# Side-chain swaps in a minibinder for a Pseudonocardiaceae ATP/GTP-binding protein

The target was an ATP/GTP-binding protein from Pseudonocardiaceae.

Target sequence: MPTPAELAAQAFEQLQLPLPVPRHSPDVRLPDGRDATIVGENTWVWTDRGVWHPAVQRVEVGPVWAEVTATPVGMTFNSGTGGSMTCSGPGTPYDRSFGLHAASPDCGFVYTRSSVGQPNDQASAEWAIQWSVSWVGSDGTADVGGDFPQMQSRAGASFAVAEVQALRAN

Starting binder sequence: MSEELRALSNALKKIGAELIYLSPGIYVVFIEDPDMDEDELKKLIEDHGFKVFHEFDNIFIIIKK

Here is the predicted structure of the unmutated complex.
């Protein structure tokens, strides 16, 4: 008969974490077909809220069971141009009512240089969700539990980071 | 700056937008006024000989015809 801790280890190995859905603003399409953002603008970083929920895996053998729960606790953004930042939640989706230059209230970044010179002249950015992982279980007579190391799930997006220039007045 | 670009830039400023250079033949329109009439904006751009290539929130990418 396996122990609850042995079943928890099985459940942990079977656990599948939702991947972030990369979102950012500005998010424009260039005539050459590349997606792009703009140097100097307040970049908003977020993921679809549909992925921001606990993930659960359960294993049981007879009266013995364990259930592992992963809870999202933060998100790291790697810009693809040398900078990164960490947010405590999924970020706030941008919409035009916030205003063109508004900074994200919770998950923002500012690109300071273009992606020219990188492979395909694009930044390879990455969203990573951090998951706090714990478990509960029973041997049929006593309840037990514990913690697992923190986990991450990751997804990337590639886009140009374009410099823009004010028009000359003359 | 071409007479066309100057005229478009001035017209855009009057209605709460700004014309910005991206690359040869490609420009960005920053929509400063959150209440912008987008149909008026598109007509203004097209009347000045530009085509709206992409619209996303407060940013249009436009190209010279």
């Amino acid at each position: 008969m396996p122990t609850p801790a042995e079943l928890a280890a099985q459940a942990f190995e079977q656990l599948q974490l939702p991947l972030p859905v990369p979102r950012h603003s500005p998010d424009v399409r260039l005539p050459d077909g590349r997606d792009a953002t703009i140097v100097g603008e307040n970049t908003w970083v977020w993921t679809d809220r549909g992925v921001w929920h606990p993930a659960v895996q359960r294993v049981e053998v007879g009266p013995v069971w364990a259930e592992v729960t992963a809870t999202p606790v933060g998100m790291t953004f790697n810009s693809g141009t040398g900078g990164s930042m960490t947010c405590s939640g999924p970020g706030t989706p941008y919409d035009r009512s916030f205003g063109l230059h508004a900074a994200s209230p919770d998950c923002g970044f500012v690109y300071t240089r273009s992606s020219v010179g990188q492979p395909n002249d694009q930044a390879s950015a990455e969203w990573a969700i951090q998951w706090s992982v714990s478990w509960v279980g029973s041997d049929g007579t006593a309840d037990v539990g514990g913690d697992f190391p923190q986990m991450q799930s990751r997804a990337g997006a590639s886009f140009a980071v374009a410099e823009v220039q004010a028009l000359r007045a003359n | 700056m071409s007479e066309e670009l100057r005229a478009l830039s001035n017209a855009l400023k009057k209605i709460g937008a700004e014309l910005i250079y991206l690359s040869p033949g490609i420009y960005v329109v920053f929509i400063e006024d959150p209440d912008m009439d987008e149909d008026e904006l598109k007509k203004l751009i097209e009347d000045h000989g530009f085509k709206v290539f992409h619209e996303f929130d407060n940013i249009f990418i436009i190209i010279k015809k």

All structures, and all verdicts on whether binding rose, fell or held, were computed rather than measured.

## 1. E38Q and H54K

When E38Q and H54K were introduced into the starting binder, predicted binding was greatly weakened. Binder Glu38, in the second helix, had formed a salt bridge with target Arg96, while His54, in the third strand, had rested against target Val28 and Arg29. The mutant could not be placed reliably on the target, so its contacts were unknown. Losing either the negative charge or the ring might have mattered, and neither swap was kept.

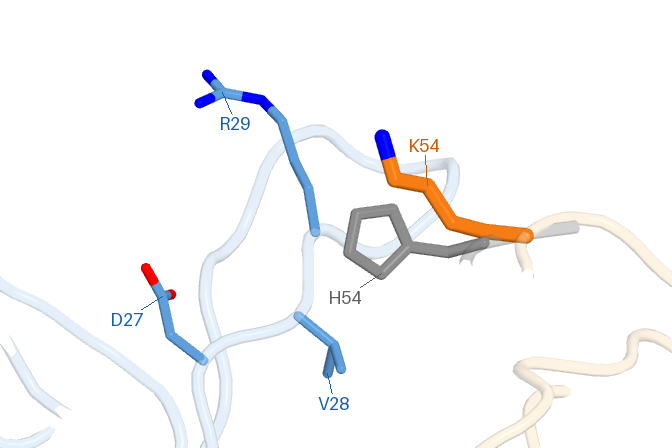
H54K beside target Asp27, Val28 and Arg29, with the old side chain in gray, the new one in orange and target residues in blue. These views use one predicted model apiece and draw its polar contacts as dashes; some don't hold up in repeat predictions, and the text doesn't count them.

## 2. I20L

Edited by I20L, the binder was predicted to hold the target much more strongly. In the first strand, Ile20 had contacted target Val164 and Gln165; leucine kept both and reached Ala166. The binder's own Val28 also met target Val164, although binder Tyr21 lost its packing against Gln165. Leucine branches farther from the backbone than isoleucine, which may have suited this extended stretch of the target. This mutant became the parent sequence.

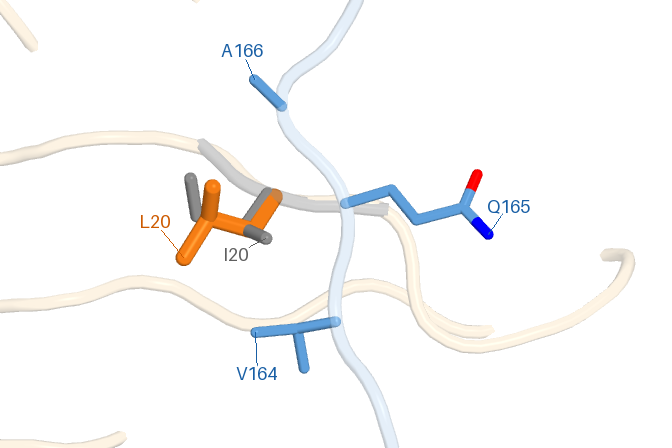
I20L beside target Val164, Gln165 and Ala166.

## 3. S9E and H54K

For the mutant carrying S9E and H54K, computed binding deteriorated sharply. In the first helix, Glu9 settled against target Leu167, which serine had only grazed. Lys54, however, lost the histidine's packing against target Val28 and Arg29 and its hydrogen bond to the Arg29 backbone. A flexible, positive side chain beside an arginine seemed the likelier cause, though H54K was not tested alone. The pair was dropped.

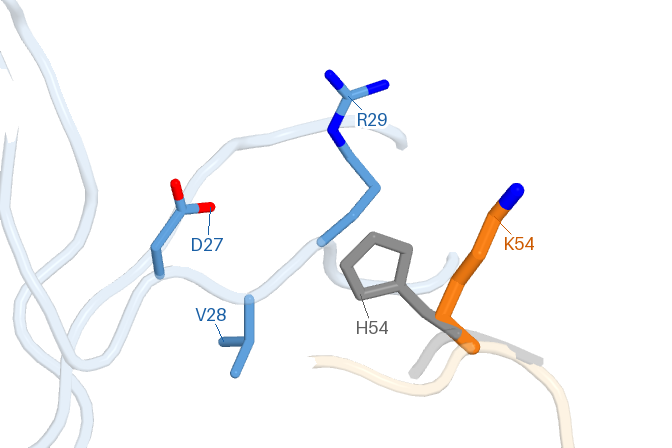
H54K with target Asp27, Val28 and Arg29.

## 4. V28E and F56M

The swap set V28E and F56M was predicted to underperform the parent sequence by a wide margin. Binder Val28, in the second strand, had touched target Val164, and Phe56, in the third, had lain along target Ser25, Pro26 and Asp27. No dependable arrangement of the complex emerged. A carboxylate is costly to bury at a nonpolar contact, but that possible penalty could not be separated from the change at position 56. Neither swap was retained.

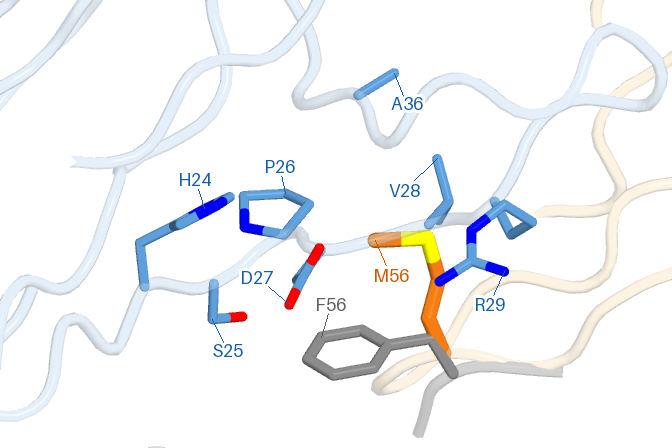
F56M, with the mutant laid onto the earlier design's pose, beside target His24 through Arg29 and Ala36.

## 5. I31Y

When I31Y was introduced into the parent sequence, modelled binding was weakened. Ile31, in the second strand, had only brushed target Leu100, whereas tyrosine hydrogen-bonded to target Arg96. Binder Glu32 gained contact with Leu100, but binder Asn58 lost its hydrogen bond to the Arg96 backbone. This mixed exchange did not clearly explain the decline, and isoleucine stayed.

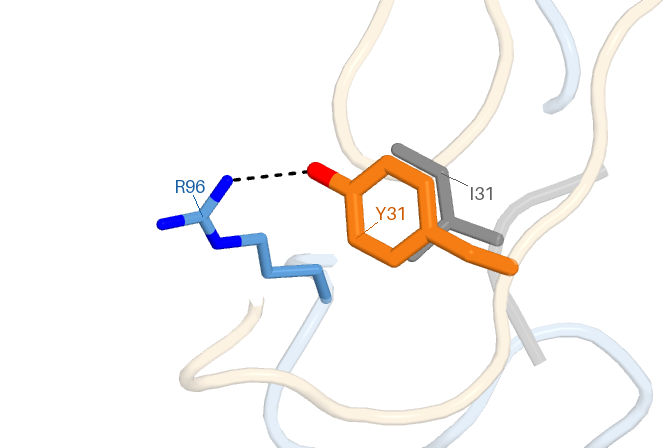
I31Y beside target Arg96.

## 6. R6K

With R6K, the binder was expected to bind about as strongly as the parent sequence. Arg6, in the first helix, had made only glancing contact with the target's last residue, Asn170, and lysine found no lasting partner. There was apparently little to lose at this edge of the interface. The swap was not carried forward.

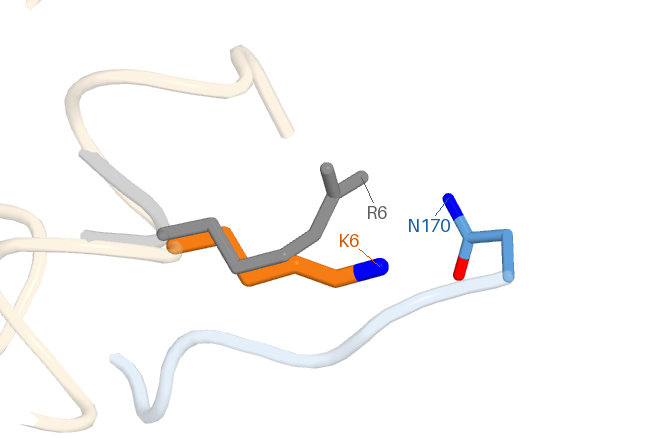
R6K near target Asn170.

## 7. L19M and M36E

For the mutant with L19M and M36E, predicted binding persisted essentially unchanged. Met19, in the first strand, covered target Leu167 as leucine had. At loop position 36, glutamate lost the hydrogen bond from the binder's backbone to target Arg96, while binder Asp35 and Asp57 gained salt bridges to that arginine. Gains and losses around Arg96 may have cancelled out. The parent sequence stood.

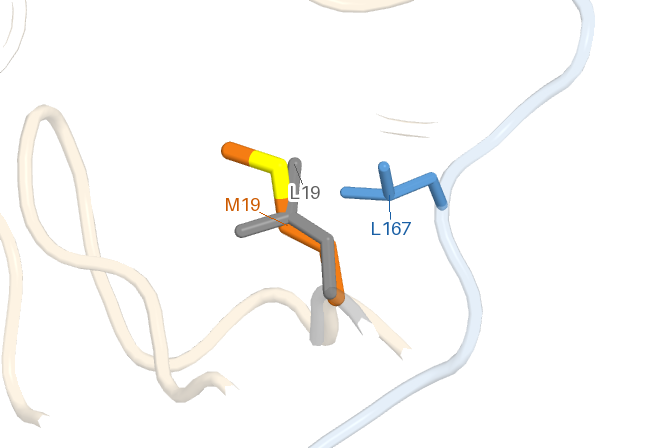
L19M beside target Leu167.

## 8. M36Q

The single swap M36Q roughly matched the parent sequence in computed binding. The backbone hydrogen bond from this binder loop to target Arg96 disappeared again, leaving only a faint contact, and binder Leu22 picked up target Ala162. Together with the previous mutant, this suggested that neither the methionine nor that bond was essential. Glutamine was not adopted.

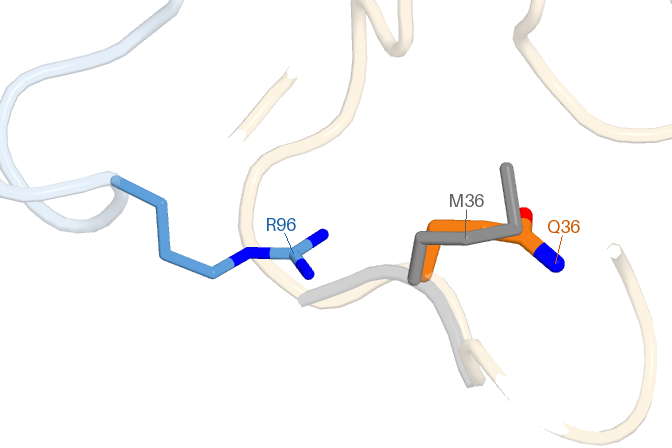
M36Q near target Arg96.

## 9. R6T

When R6T was introduced, predicted binding was left essentially unchanged. Threonine gave up the arginine's marginal contact with target Asn170, which instead hydrogen-bonded to the backbone of binder Met1. Neither length nor positive charge seemed necessary at position 6, and the parent sequence was kept.

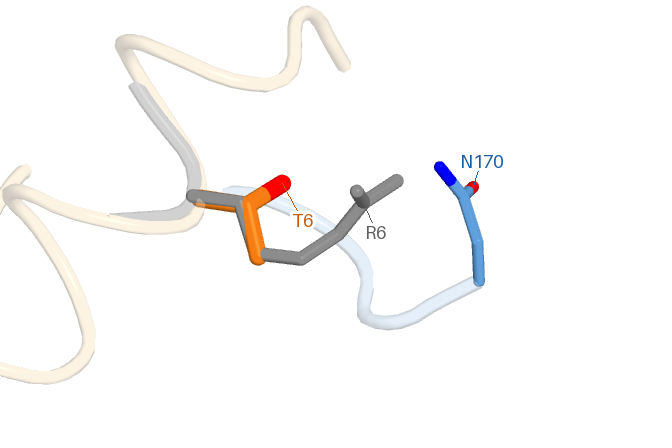
R6T near target Asn170.

## 10. E38D

Edited by E38D, the binder was predicted to bind more strongly. Aspartate, one methylene shorter, kept the salt bridge from the second helix to target Arg96 but no longer packed against it. Binder Asp57 gained its own salt bridge to that arginine, while binder Glu32, Asn58 and Ile59 lost contacts in the same region. The shorter acid may have let Arg96 sit where both carboxylates could reach it. E38D joined I20L in the parent sequence.

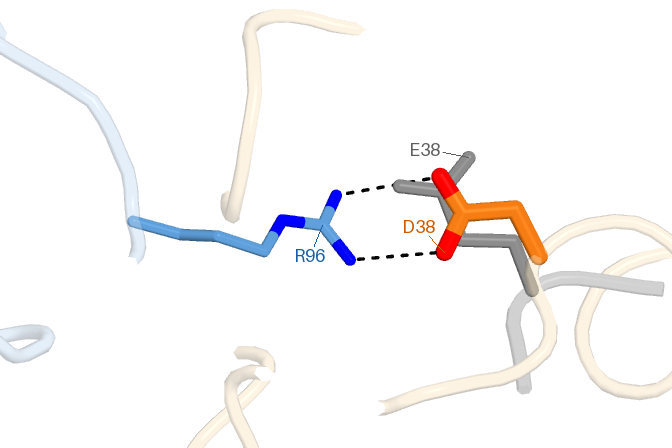
E38D beside target Arg96.

## 11. F53H

For the F53H mutant, modelled binding stayed about level. Phe53, in the third strand, had lain across target Arg29, Leu30 and Pro31. Histidine still covered Leu30 and Pro31 and added hydrogen bonds to the backbone of Arg29 and Leu30. A smaller, polar ring could apparently do the same job, but it offered no clear gain and was not kept.

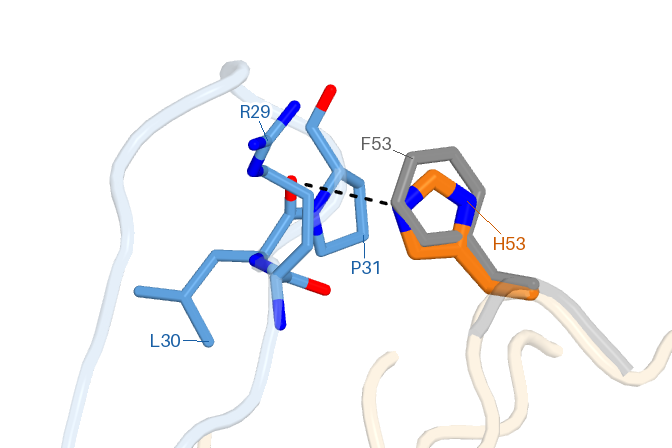
F53H with target Arg29, Leu30 and Pro31.

## 12. L22F and N58E

The swap set L22F and N58E fell far below the parent sequence in predicted binding. In the first strand, Phe22 met target Leu30 and Ala162 in place of the leucine's partner, Val164. In the loop before the fourth strand, Glu58 preserved the asparagine's hydrogen bond to target Tyr94, but neighboring binder Asp57 lost its contact with target Asp95 and its backbone-mediated hydrogen bonds with Arg96. Either larger side chain could have disturbed the fit, and both were discarded.

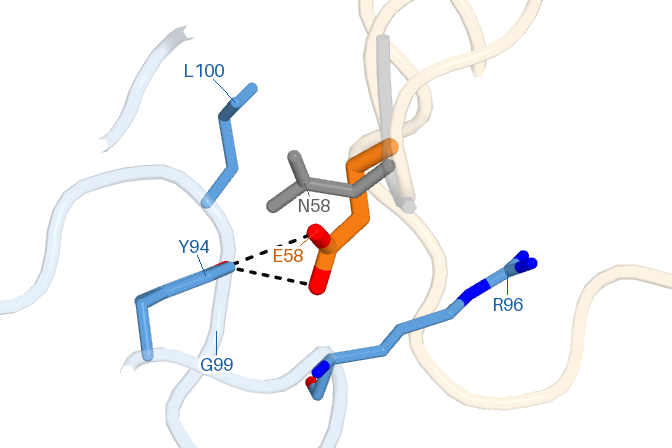
N58E among target Tyr94, Arg96, Gly99 and Leu100.

## 13. F56Y

When F56Y was introduced, computed binding remained much the same. Tyrosine kept the phenylalanine's contacts with target Ser25, Pro26 and Asp27, reached target Val28, and hydrogen-bonded to Ser25 and the His24 backbone. The new bonds may only have repaid the cost of stripping water from the polar groups. The parent sequence went on unchanged.

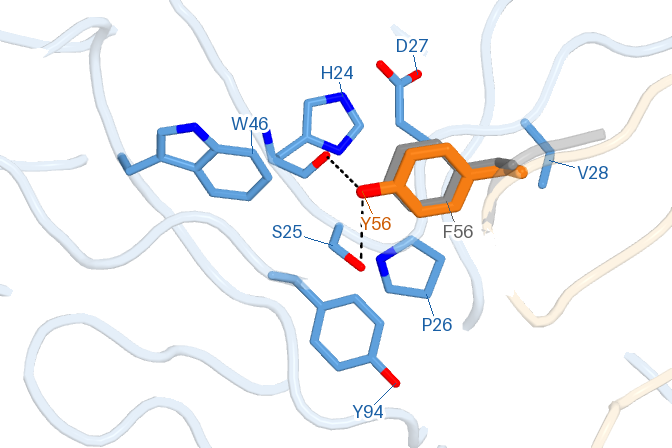
F56Y with target His24 through Val28, Trp46 and Tyr94.

## 14. F53V

With F53V, the binder was expected to bind far less strongly. Valine only skimmed target Pro31, where phenylalanine had spanned Arg29, Leu30 and Pro31, and a new contact between binder Ile61 and that proline did not compensate. Since histidine had been tolerated, the position seemed to need the reach and flat face of a ring more than mere hydrophobicity. Phe53 was retained.

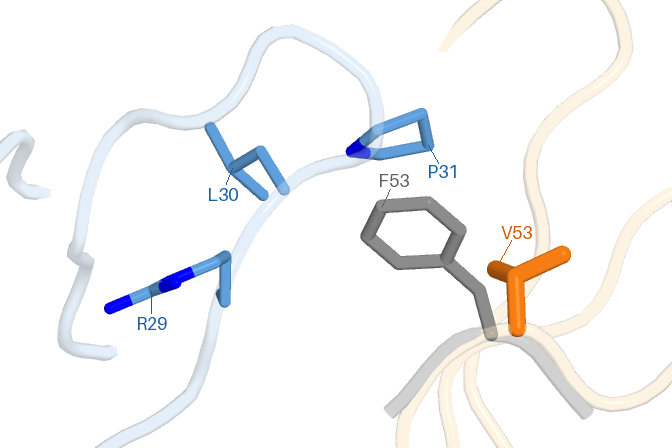
F53V with target Arg29, Leu30 and Pro31.

## 15. R6M

For the R6M mutant, predicted binding held roughly steady. Methionine leaned against target Ala169, replacing the arginine's slight touch on Asn170. Basic, small polar and nonpolar side chains had now all behaved alike at binder position 6, suggesting that it contributed little. The swap was set aside.

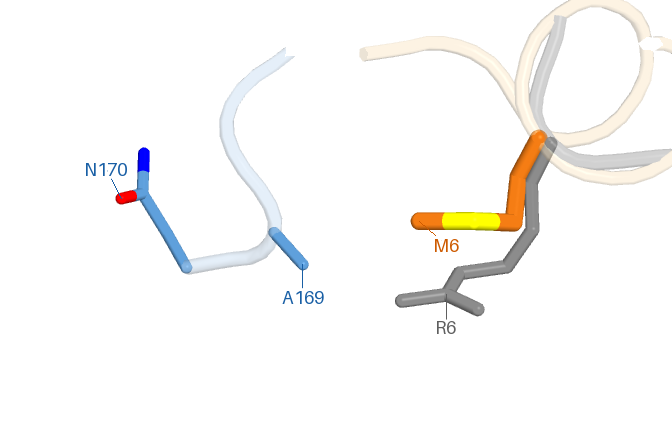
R6M near target Ala169 and Asn170.

## 16. I61S

The swap I61S was computed to underperform the parent sequence. Ile61, in the fourth strand, had sat against target Val28, whereas serine scarcely reached that residue or Arg29. Binder Phe53 also lost target Pro31, and binder Leu22 and Val28 lost target Val164. A small polar residue probably left a gap that loosened the surrounding nonpolar contacts. Isoleucine stayed.

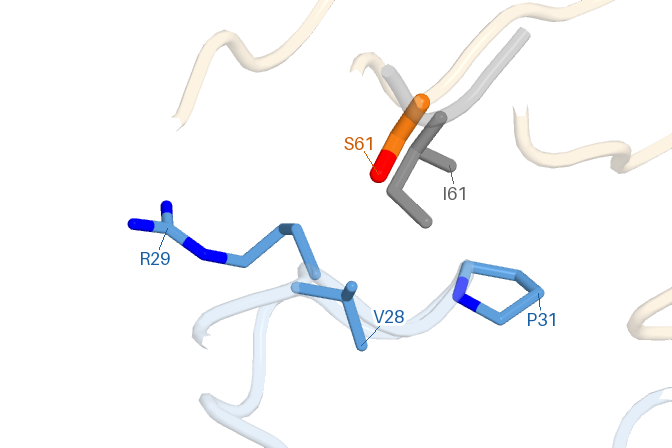
I61S with target Val28, Arg29 and Pro31.

## 17. V28F and H54Y

When V28F and H54Y were introduced, predicted binding was weakened. Binder Phe28 kept the valine's contact with target Val164 and added target Val28, Leu30 and Ile38. Tyr54 still lay against target Val28 and Arg29 but lacked the histidine's hydrogen bond to the Arg29 backbone, and binder Phe53 and Phe56 both lost contacts. Crowding or the missing bond could have been responsible, and neither swap was isolated. The pair was dropped.

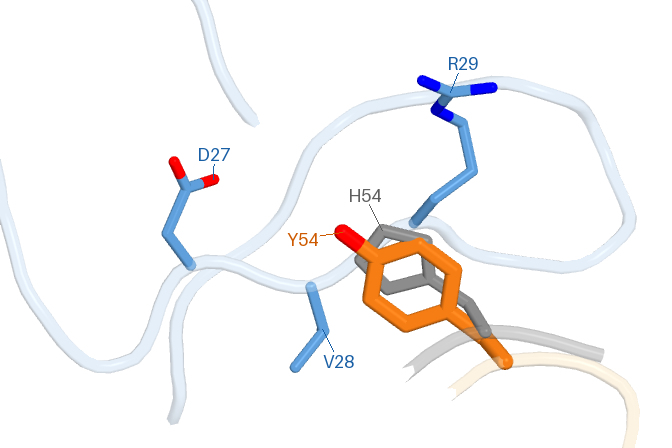
H54Y beside target Asp27, Val28 and Arg29.

## 18. I26T and F56K

Edited by I26T and F56K, the binder was predicted to bind more strongly. Thr26, in the second strand, touched target Pro31 as isoleucine had. Lys56 gave up the ring's packing along target Ser25 to Asp27 and only grazed target Asp27 and Val28. Elsewhere, binder Glu32, Asn58 and Ile59 regained contacts with target His101, Arg96 and Leu100, respectively, while binder Leu22 and Asp57 lost some.

A positive charge near Asp27 might have helped, but no salt bridge appeared there, and the contacts did not settle which swap mattered. Both entered the parent sequence.

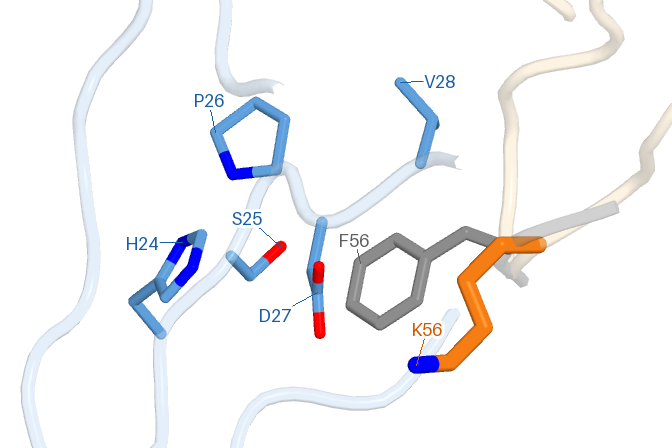
F56K beside target His24, Ser25, Pro26, Asp27 and Val28.

## 19. D38L and N58D

For the mutant with D38L and N58D, modelled binding was about unchanged. Binder Leu38 rested against target Arg96 without the aspartate's salt bridge. Binder Asp58 formed a new salt bridge to that arginine, though it lost the asparagine's hydrogen bonds to target Tyr94 and Arg96. The negative charge may simply have done similar work from another position. Neither swap was kept.

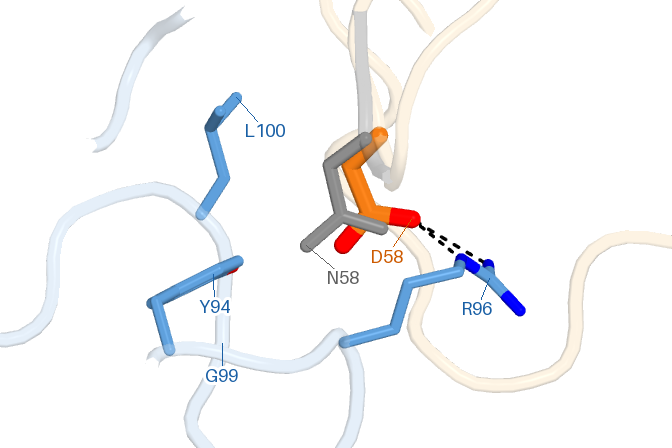
N58D among target Tyr94, Arg96, Gly99 and Leu100.

## The final design and what the predictions favored

The best design carried I20L, I26T, E38D and F56K. It ranked far above the starting binder in predicted binding, and its interface was modelled with confidence.

Final binder sequence: MSEELRALSNALKKIGAELLYLSPGTYVVFIEDPDMDDDELKKLIEDHGFKVFHEKDNIFIIIKK

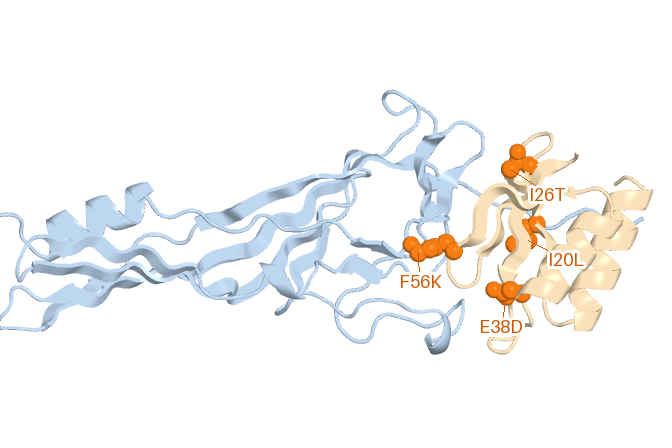
The whole final complex, with the target in pale blue, the binder in pale orange and the side chains that differ from the start as orange spheres.

The predictions favored a binder whose strands presented a largely nonpolar face. Along the target's Val164 to Leu167 stretch, this meant leucine over isoleucine at binder position 20, with leucine or methionine at 19 and a backbone hydrogen bond from Tyr21 to target Gln165. Binder Phe30 and Ile59 lay against target Ile38 and Leu100, though neither was varied.

Against target Val28 to Pro31, the models preferred a ring at binder position 53, a substantial nonpolar side chain at 61 and probably histidine at 54, which was only ever replaced alongside another swap. Position 56 did not need a ring, at least when lysine came with Thr26. Target Arg96 appeared to favor a nearby acid: aspartate beat glutamate at binder position 38, and moving the charge to 58 was tolerated. Binder positions 6 and 36 accepted every replacement tried.

The single swaps to avoid, by these predictions, were valine at binder position 53, serine at 61 and tyrosine at 31. Pairs that included lysine or tyrosine at 54, glutamate or phenylalanine at 28, or Phe22 with Glu58 also fared poorly. Added contacts alone were an unreliable guide, and the favored swaps were similar in size to, or smaller than, the side chains they replaced.